Designing a nanobody against the chaperone Skp

The starting design is a 120-residue nanobody that lies along a helical stretch of the molecular chaperone Skp from Halothiobacillus, touching it with all three CDR loops and part of the framework. Its structures are computed rather than measured, as is every verdict on whether a change strengthens, weakens or maintains binding.

Target sequence: MSLLVLLFAFVGQASAGSVKVGYVNSVALMEQAPQADMAKQALEQEFSPREQEINDLQQQVQGLQNKLDKDGASMSDAERTKLHQQIDQKMLRIQQKQNDFQDDLNLKKSEALGKLQQTVLQAIKEVAAKNGYELVVSDGVVYAAPTVNITNLVAERLKEMVKAKK

Starting nanobody: QVQLQESGGGLVQPGGSLRLSCAASGSISDFQNIGWYRQDPGKGRELVALILSNGGTLYAGSVKGRFTISRDNAKNTVYLEMSSLKPEDTAVYYCNAMLQPGSPSFENFWGQGTQVTVSS

Numbering runs sequentially along each chain, not by an antibody scheme. Swaps are always in the nanobody, and each step is compared with the working design, the best so far.

1. What does Asn33Asp + Asn96Asp do, given that Asn33 in CDR1 hydrogen-bonds to target Gln58 and Asn96 in CDR3 to target Gln98? Predicted affinity falls sharply, and no reliable pose emerges. Aspartate cannot donate a hydrogen bond as asparagine does, and two charges may be costly to bury here.

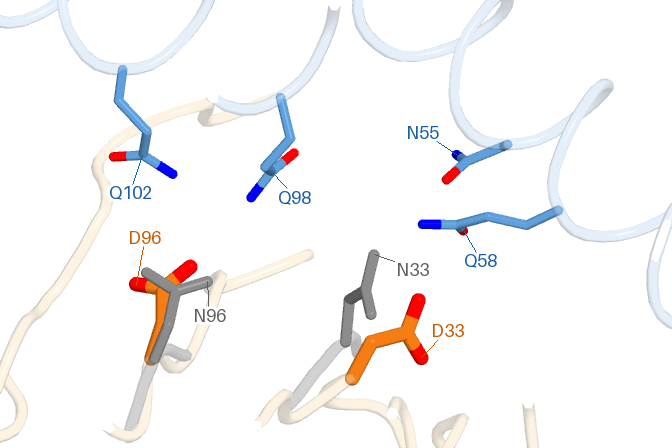
Asn33Asp + Asn96Asp laid onto the earlier pose near target Gln58 and Gln98, with old side chains gray, new ones orange and target residues blue. Each close-up shows one of several predicted models, with close polar atoms joined by dashes; the text counts only contacts that most of the models share.

2. Leu58 in CDR2 nestles against target Gln58, Val61, Gln62 and Met91, while Leu99 in CDR3 grazes target Glu51. How does Leu58Asp + Leu99Ile fare? Predicted affinity drops steeply, leaving no trustworthy pose. A charge in that partly greasy patch is the likelier cause, though neither swap is tried alone.

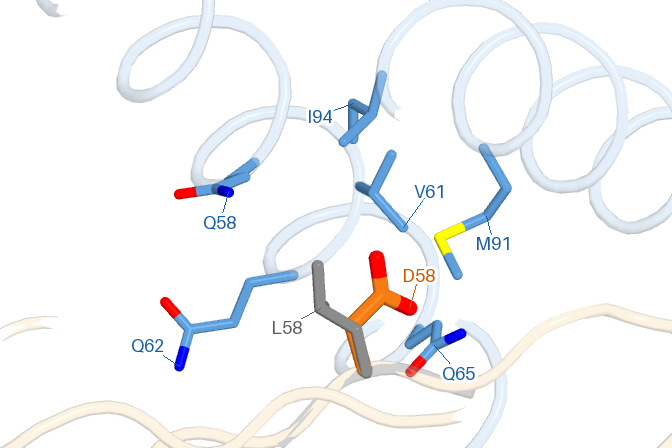
Leu58Asp laid onto the earlier pose among target Gln58, Val61, Gln62 and Met91.

3. What follows from Asn54Ser + Leu99Lys, where CDR2's Asn54 hydrogen-bonds to target Gln62 and Leu99 skims target Glu51? Predicted affinity falls. Neither new residue keeps a steady contact, and the binder's Leu52 also loses target Gln62, although other contacts form. Serine may be too short to replace the amide.

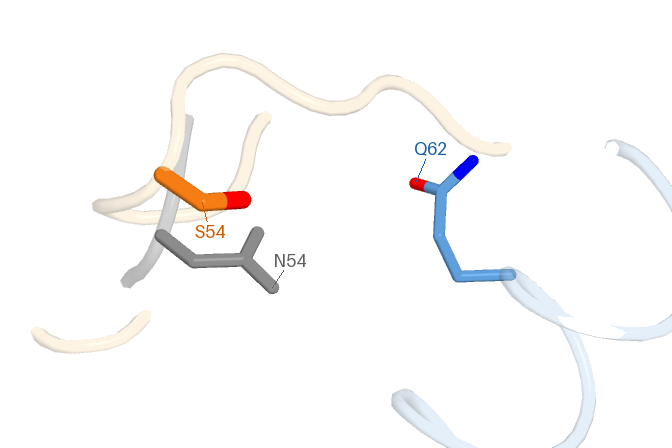
Asn54Ser beside target Gln62.

4. In CDR2, Leu52 rests on target Gln58 and Gln62, and Gly56 brushes the latter. What comes of Leu52Tyr + Gly56Ser? The result is a large fall in predicted affinity, with no dependable pose. The ring may crowd the helix, or the loop may need glycine's flexibility.

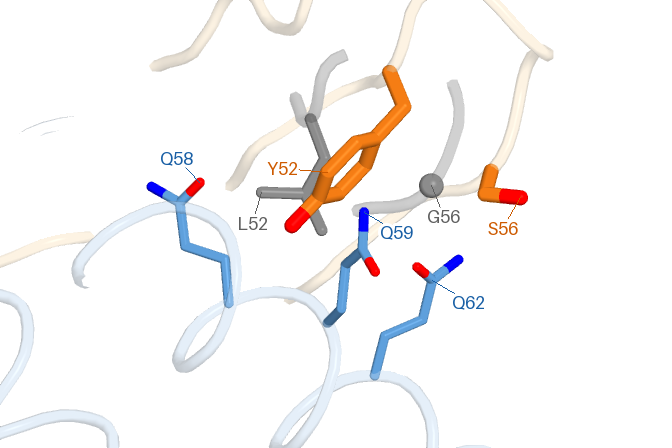
Leu52Tyr + Gly56Ser near target Gln58, Gln59 and Gln62.

5. How does Leu50Phe + Gly56Thr compare, with CDR2's Leu50 leaning on target Gln58 and Gly56 just reaching target Gln62? Predicted affinity falls sharply, and the binder cannot be placed reliably. As in step 4, an added ring accompanies a lost glycine, so either could be responsible.

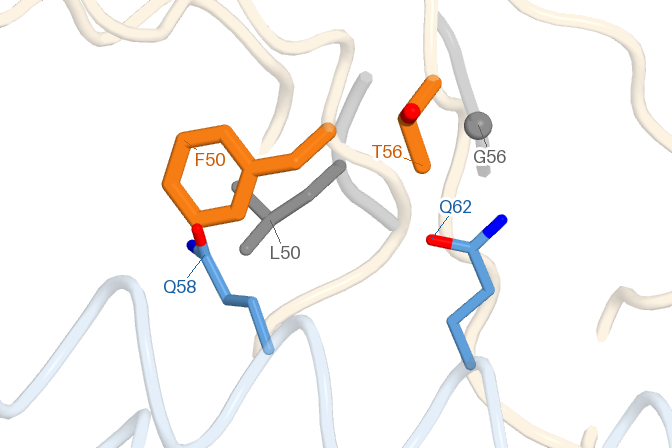
Leu50Phe + Gly56Thr near target Gln58 and Gln62.

6. Thr57 in CDR2 grazes target Gln65, and Asn108 in CDR3 lies against target Gln102 and hydrogen-bonds to it. What is the effect of Thr57Val + Asn108Asp? Predicted affinity declines. Val57 makes only faint contacts, while Asp108 bonds to target Gln98 instead. That may be a poor trade, or threonine's hydroxyl may be missed.

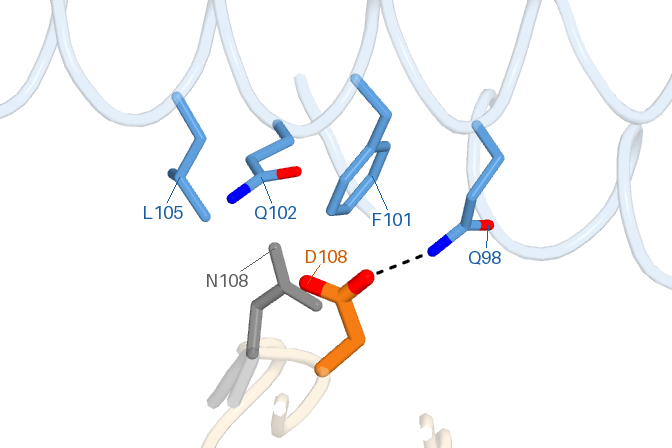
Asn108Asp with target Gln98, Phe101, Gln102 and Leu105.

7. In CDR3, Ser103 has no steady partner, while Phe106 spreads over target Glu44, Phe47, Ser48, Glu51, Phe101 and Leu105. What does Ser103Asp + Phe106Leu bring? Predicted affinity holds about level, and the swaps are not kept. Asp103 finds no partner and Leu106 retains only target Glu44, while the binder's Gln32 gains a hydrogen bond to target Asn55. The contacts do not readily explain why so little changes.

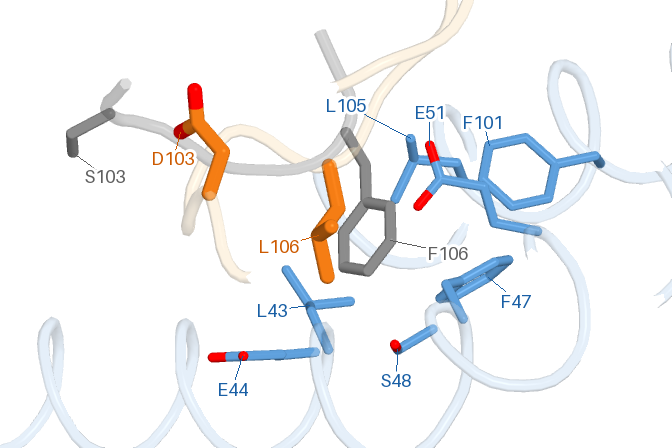
Ser103Asp + Phe106Leu with target Glu44, Phe47, Glu51, Phe101 and Leu105.

8. What about Ser29Ala + Gln32Asn, at two CDR1 positions with no steady hold on Skp? Predicted affinity is essentially unchanged, so the starting design stays. Ala29 remains unengaged and Asn32 only brushes target Glu51 and Asn55, suggesting that both are peripheral in this pose.

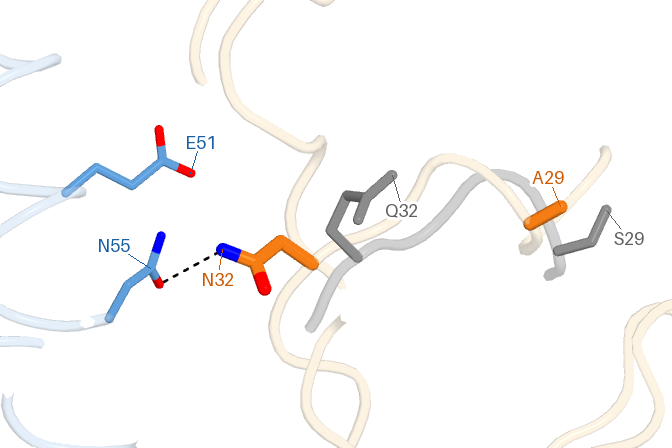
Ser29Ala + Gln32Asn near target Glu51 and Asn55.

9. In CDR3, Gln100 makes no lasting contact and Ser105 grazes target Lys109. Where does Gln100Arg + Ser105Glu lead? Predicted affinity rises, and this becomes the working design. Arg100 has no steady partner, and Glu105 just reaches target Lys40. The pose shifts, loosening some leucine packing but giving the binder's Arg45, Thr57 and Gly61 backbone hydrogen bonds to target Gln95, Gln65 and Asp88, respectively. The gain may come from this reseating.

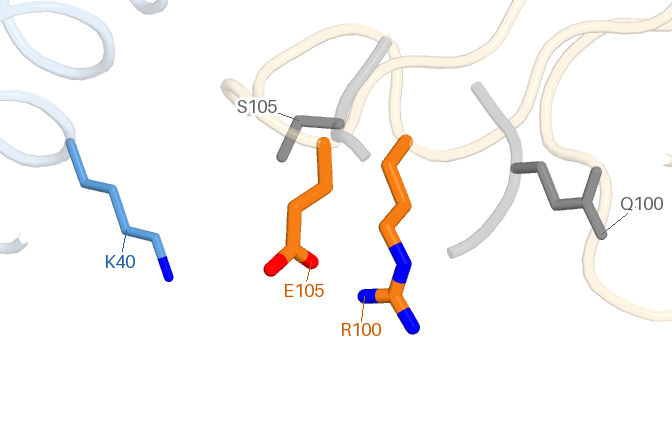
Gln100Arg + Ser105Glu near target Lys40, with the old binder laid onto the new pose.

10. What happens with Asn33Val + Met98Leu, now that Asn33 lightly touches target Gln58 and Gln98, and CDR3's Met98 only the latter? Predicted affinity plunges, and no convincing pose remains. Branched, nonpolar side chains may fit these glutamines less well than an amide and a flexible methionine.

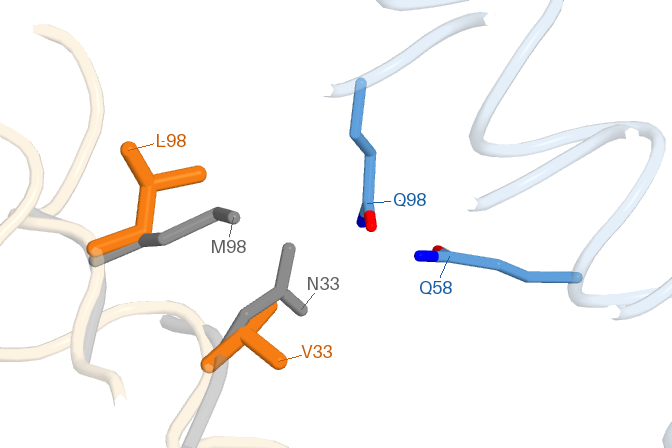
Asn33Val + Met98Leu laid onto the earlier pose near target Gln58 and Gln98.

11. Leu52 now sits on target Gln58, and Asn54 skims target Gln59 and Gln62. How does Leu52Val + Asn54Glu turn out? There is a steep fall in predicted affinity. Val52 keeps its partner, but Glu54 has no steady contact. A longer, charged side chain may suit this spot poorly, though so small a contact change hardly explains the drop.

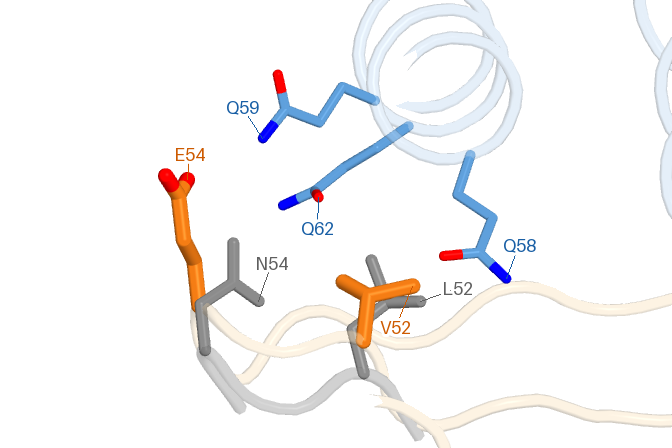
Leu52Val + Asn54Glu near target Gln58, Gln59 and Gln62.

12. What does Leu52Met + Thr57Ile do, with Leu52 against target Gln58 and Thr57's backbone bonded to target Gln65? Predicted affinity falls. Met52 adds target Gln62 and Ile57 keeps the backbone bond, so the contacts offer no explanation. As in step 6, threonine gives way to a nonpolar residue, which may matter.

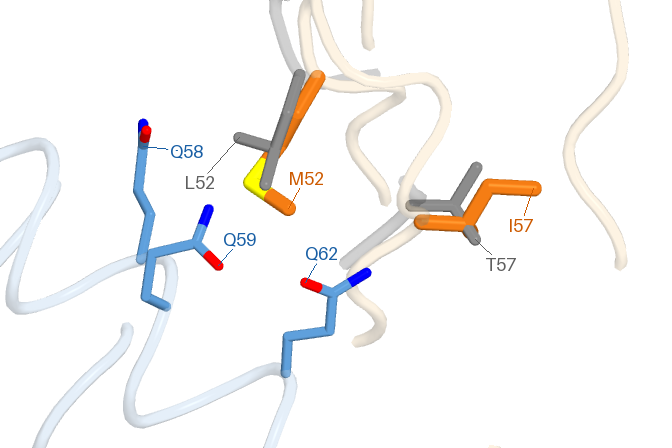
Leu52Met + Thr57Ile near target Gln58, Gln59 and Gln62.

13. Leu52 rests on target Gln58, and Glu105 grazes target Lys40. What results from Leu52Val + Glu105Asp? Predicted affinity rises, and both swaps join the working design. Val52 holds the same partner, while Asp105 forms a salt bridge with target Lys40, a plausible source of the gain. Since valine is tolerated here, Asn54Glu becomes the main suspect in step 11.

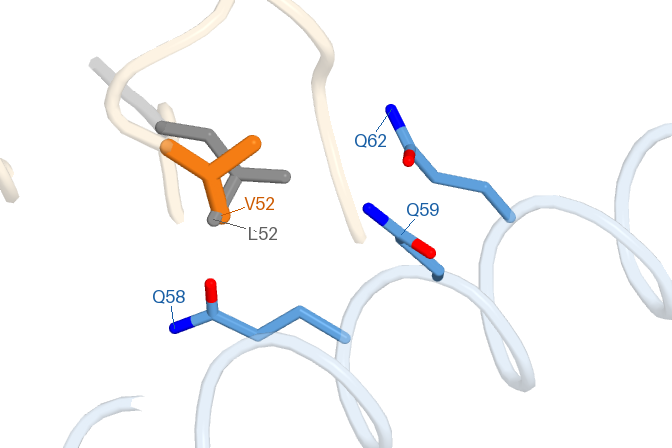
Leu52Val near target Gln58, Gln59 and Gln62.

14. How does Asn33Ala + Gly102Asp fare, when Asn33 brushes target Gln58 and CDR3's Gly102 skims target Phe47, Ser48, Glu51 and Phe101? Predicted affinity goes down. Ala33 keeps its faint contact, Asp102 has no steady one, and the pose shifts, costing the binder's Thr57 its backbone bond. Aspartate may be unwelcome near target Glu51, or the amide at binder position 33 may be missed.

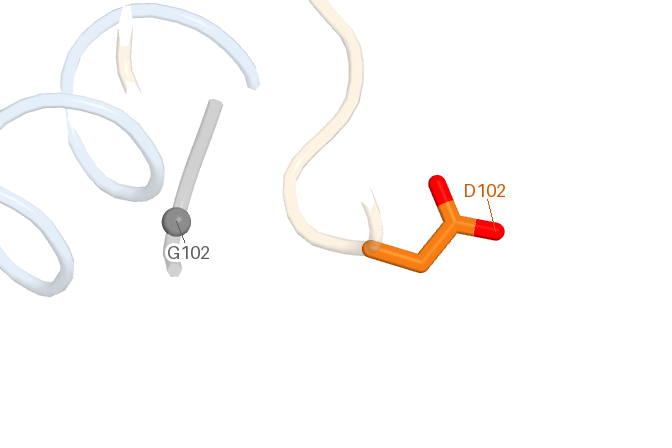
Gly102Asp, with the old binder laid onto the new pose and no target residue close enough to draw.

15. In CDR3, Pro104 lies against target Lys40, Leu43 and Glu44, with a backbone bond to target Lys109, while Asn108 hydrogen-bonds to target Gln102. What does Pro104Leu + Asn108Pro produce? Predicted affinity rises, and the pair is carried forward. Leu104 meets target Lys40 and Leu113, while Pro108 has no steady contact. The pose shifts: the binder's Asp105 loses its salt bridge, but its Asn33 gains a hydrogen bond to target Gln98. Moving the proline may reshape the loop so that leucine reaches a hydrophobic patch.

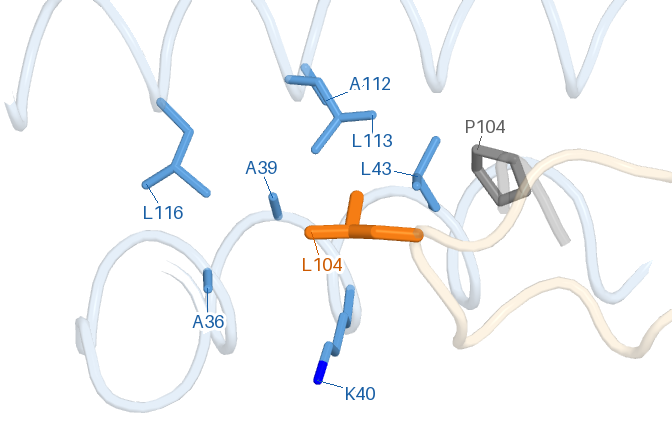
Pro104Leu near target Lys40, Leu43 and Leu113, with the old binder laid onto the new pose.

16. Asn33 now hydrogen-bonds to target Gln58 and Gln98, and CDR3's Phe109 grazes target Asn106. What is the outcome of Asn33Ala + Phe109Tyr? Predicted affinity falls. Ala33 only brushes the two glutamines, and Tyr109 has no steady partner. The lost bonds are the likely cause, despite new ones from the binder's Gln32.

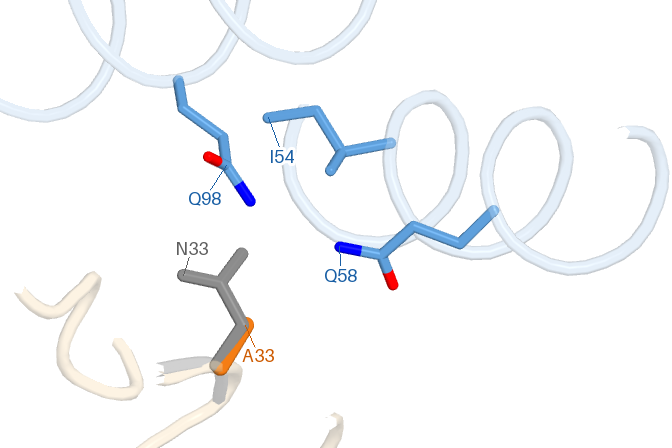
Asn33Ala near target Ile54, Gln58 and Gln98.

The best design overall comes from step 15 and carries Leu52Val + Gln100Arg + Pro104Leu + Ser105Asp + Asn108Pro. Its predicted affinity is far above that of the start, and its interface is modelled with confidence.

Final nanobody: QVQLQESGGGLVQPGGSLRLSCAASGSISDFQNIGWYRQDPGKGRELVALIVSNGGTLYAGSVKGRFTISRDNAKNTVYLEMSSLKPEDTAVYYCNAMLRPGSLDFEPFWGQGTQVTVSS

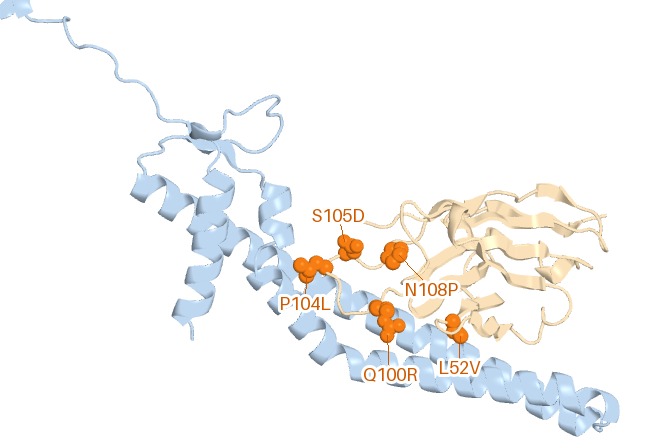
The final complex, with the target pale blue, the binder pale orange and side chains that differ from the start as orange spheres.

Against Skp, the predictions favor a neutral amide at binder position 33, between target Gln58 and Gln98, and aliphatic side chains at Leu47, Leu50, Val52 and Leu58 to cover target Gln58, Val61, Met91 and Gln95. Backbone hydrogen bonds and a salt bridge from binder Lys64 to target Asp69 support that face. In CDR3, they favor nonpolar Met98 and Pro101 over the patch around target Phe47 and Phe101, Leu104 and Phe106 against target Leu113, and acidic Glu107 paired with target Lys109.

The predictions disfavor replacing binder Asn33, Asn54 or Gly56, putting acids at positions 58, 96 or 102, adding rings at 50 or 52, and making Thr57 nonpolar. Every swap comes in a pair, so each of these warnings is an inference.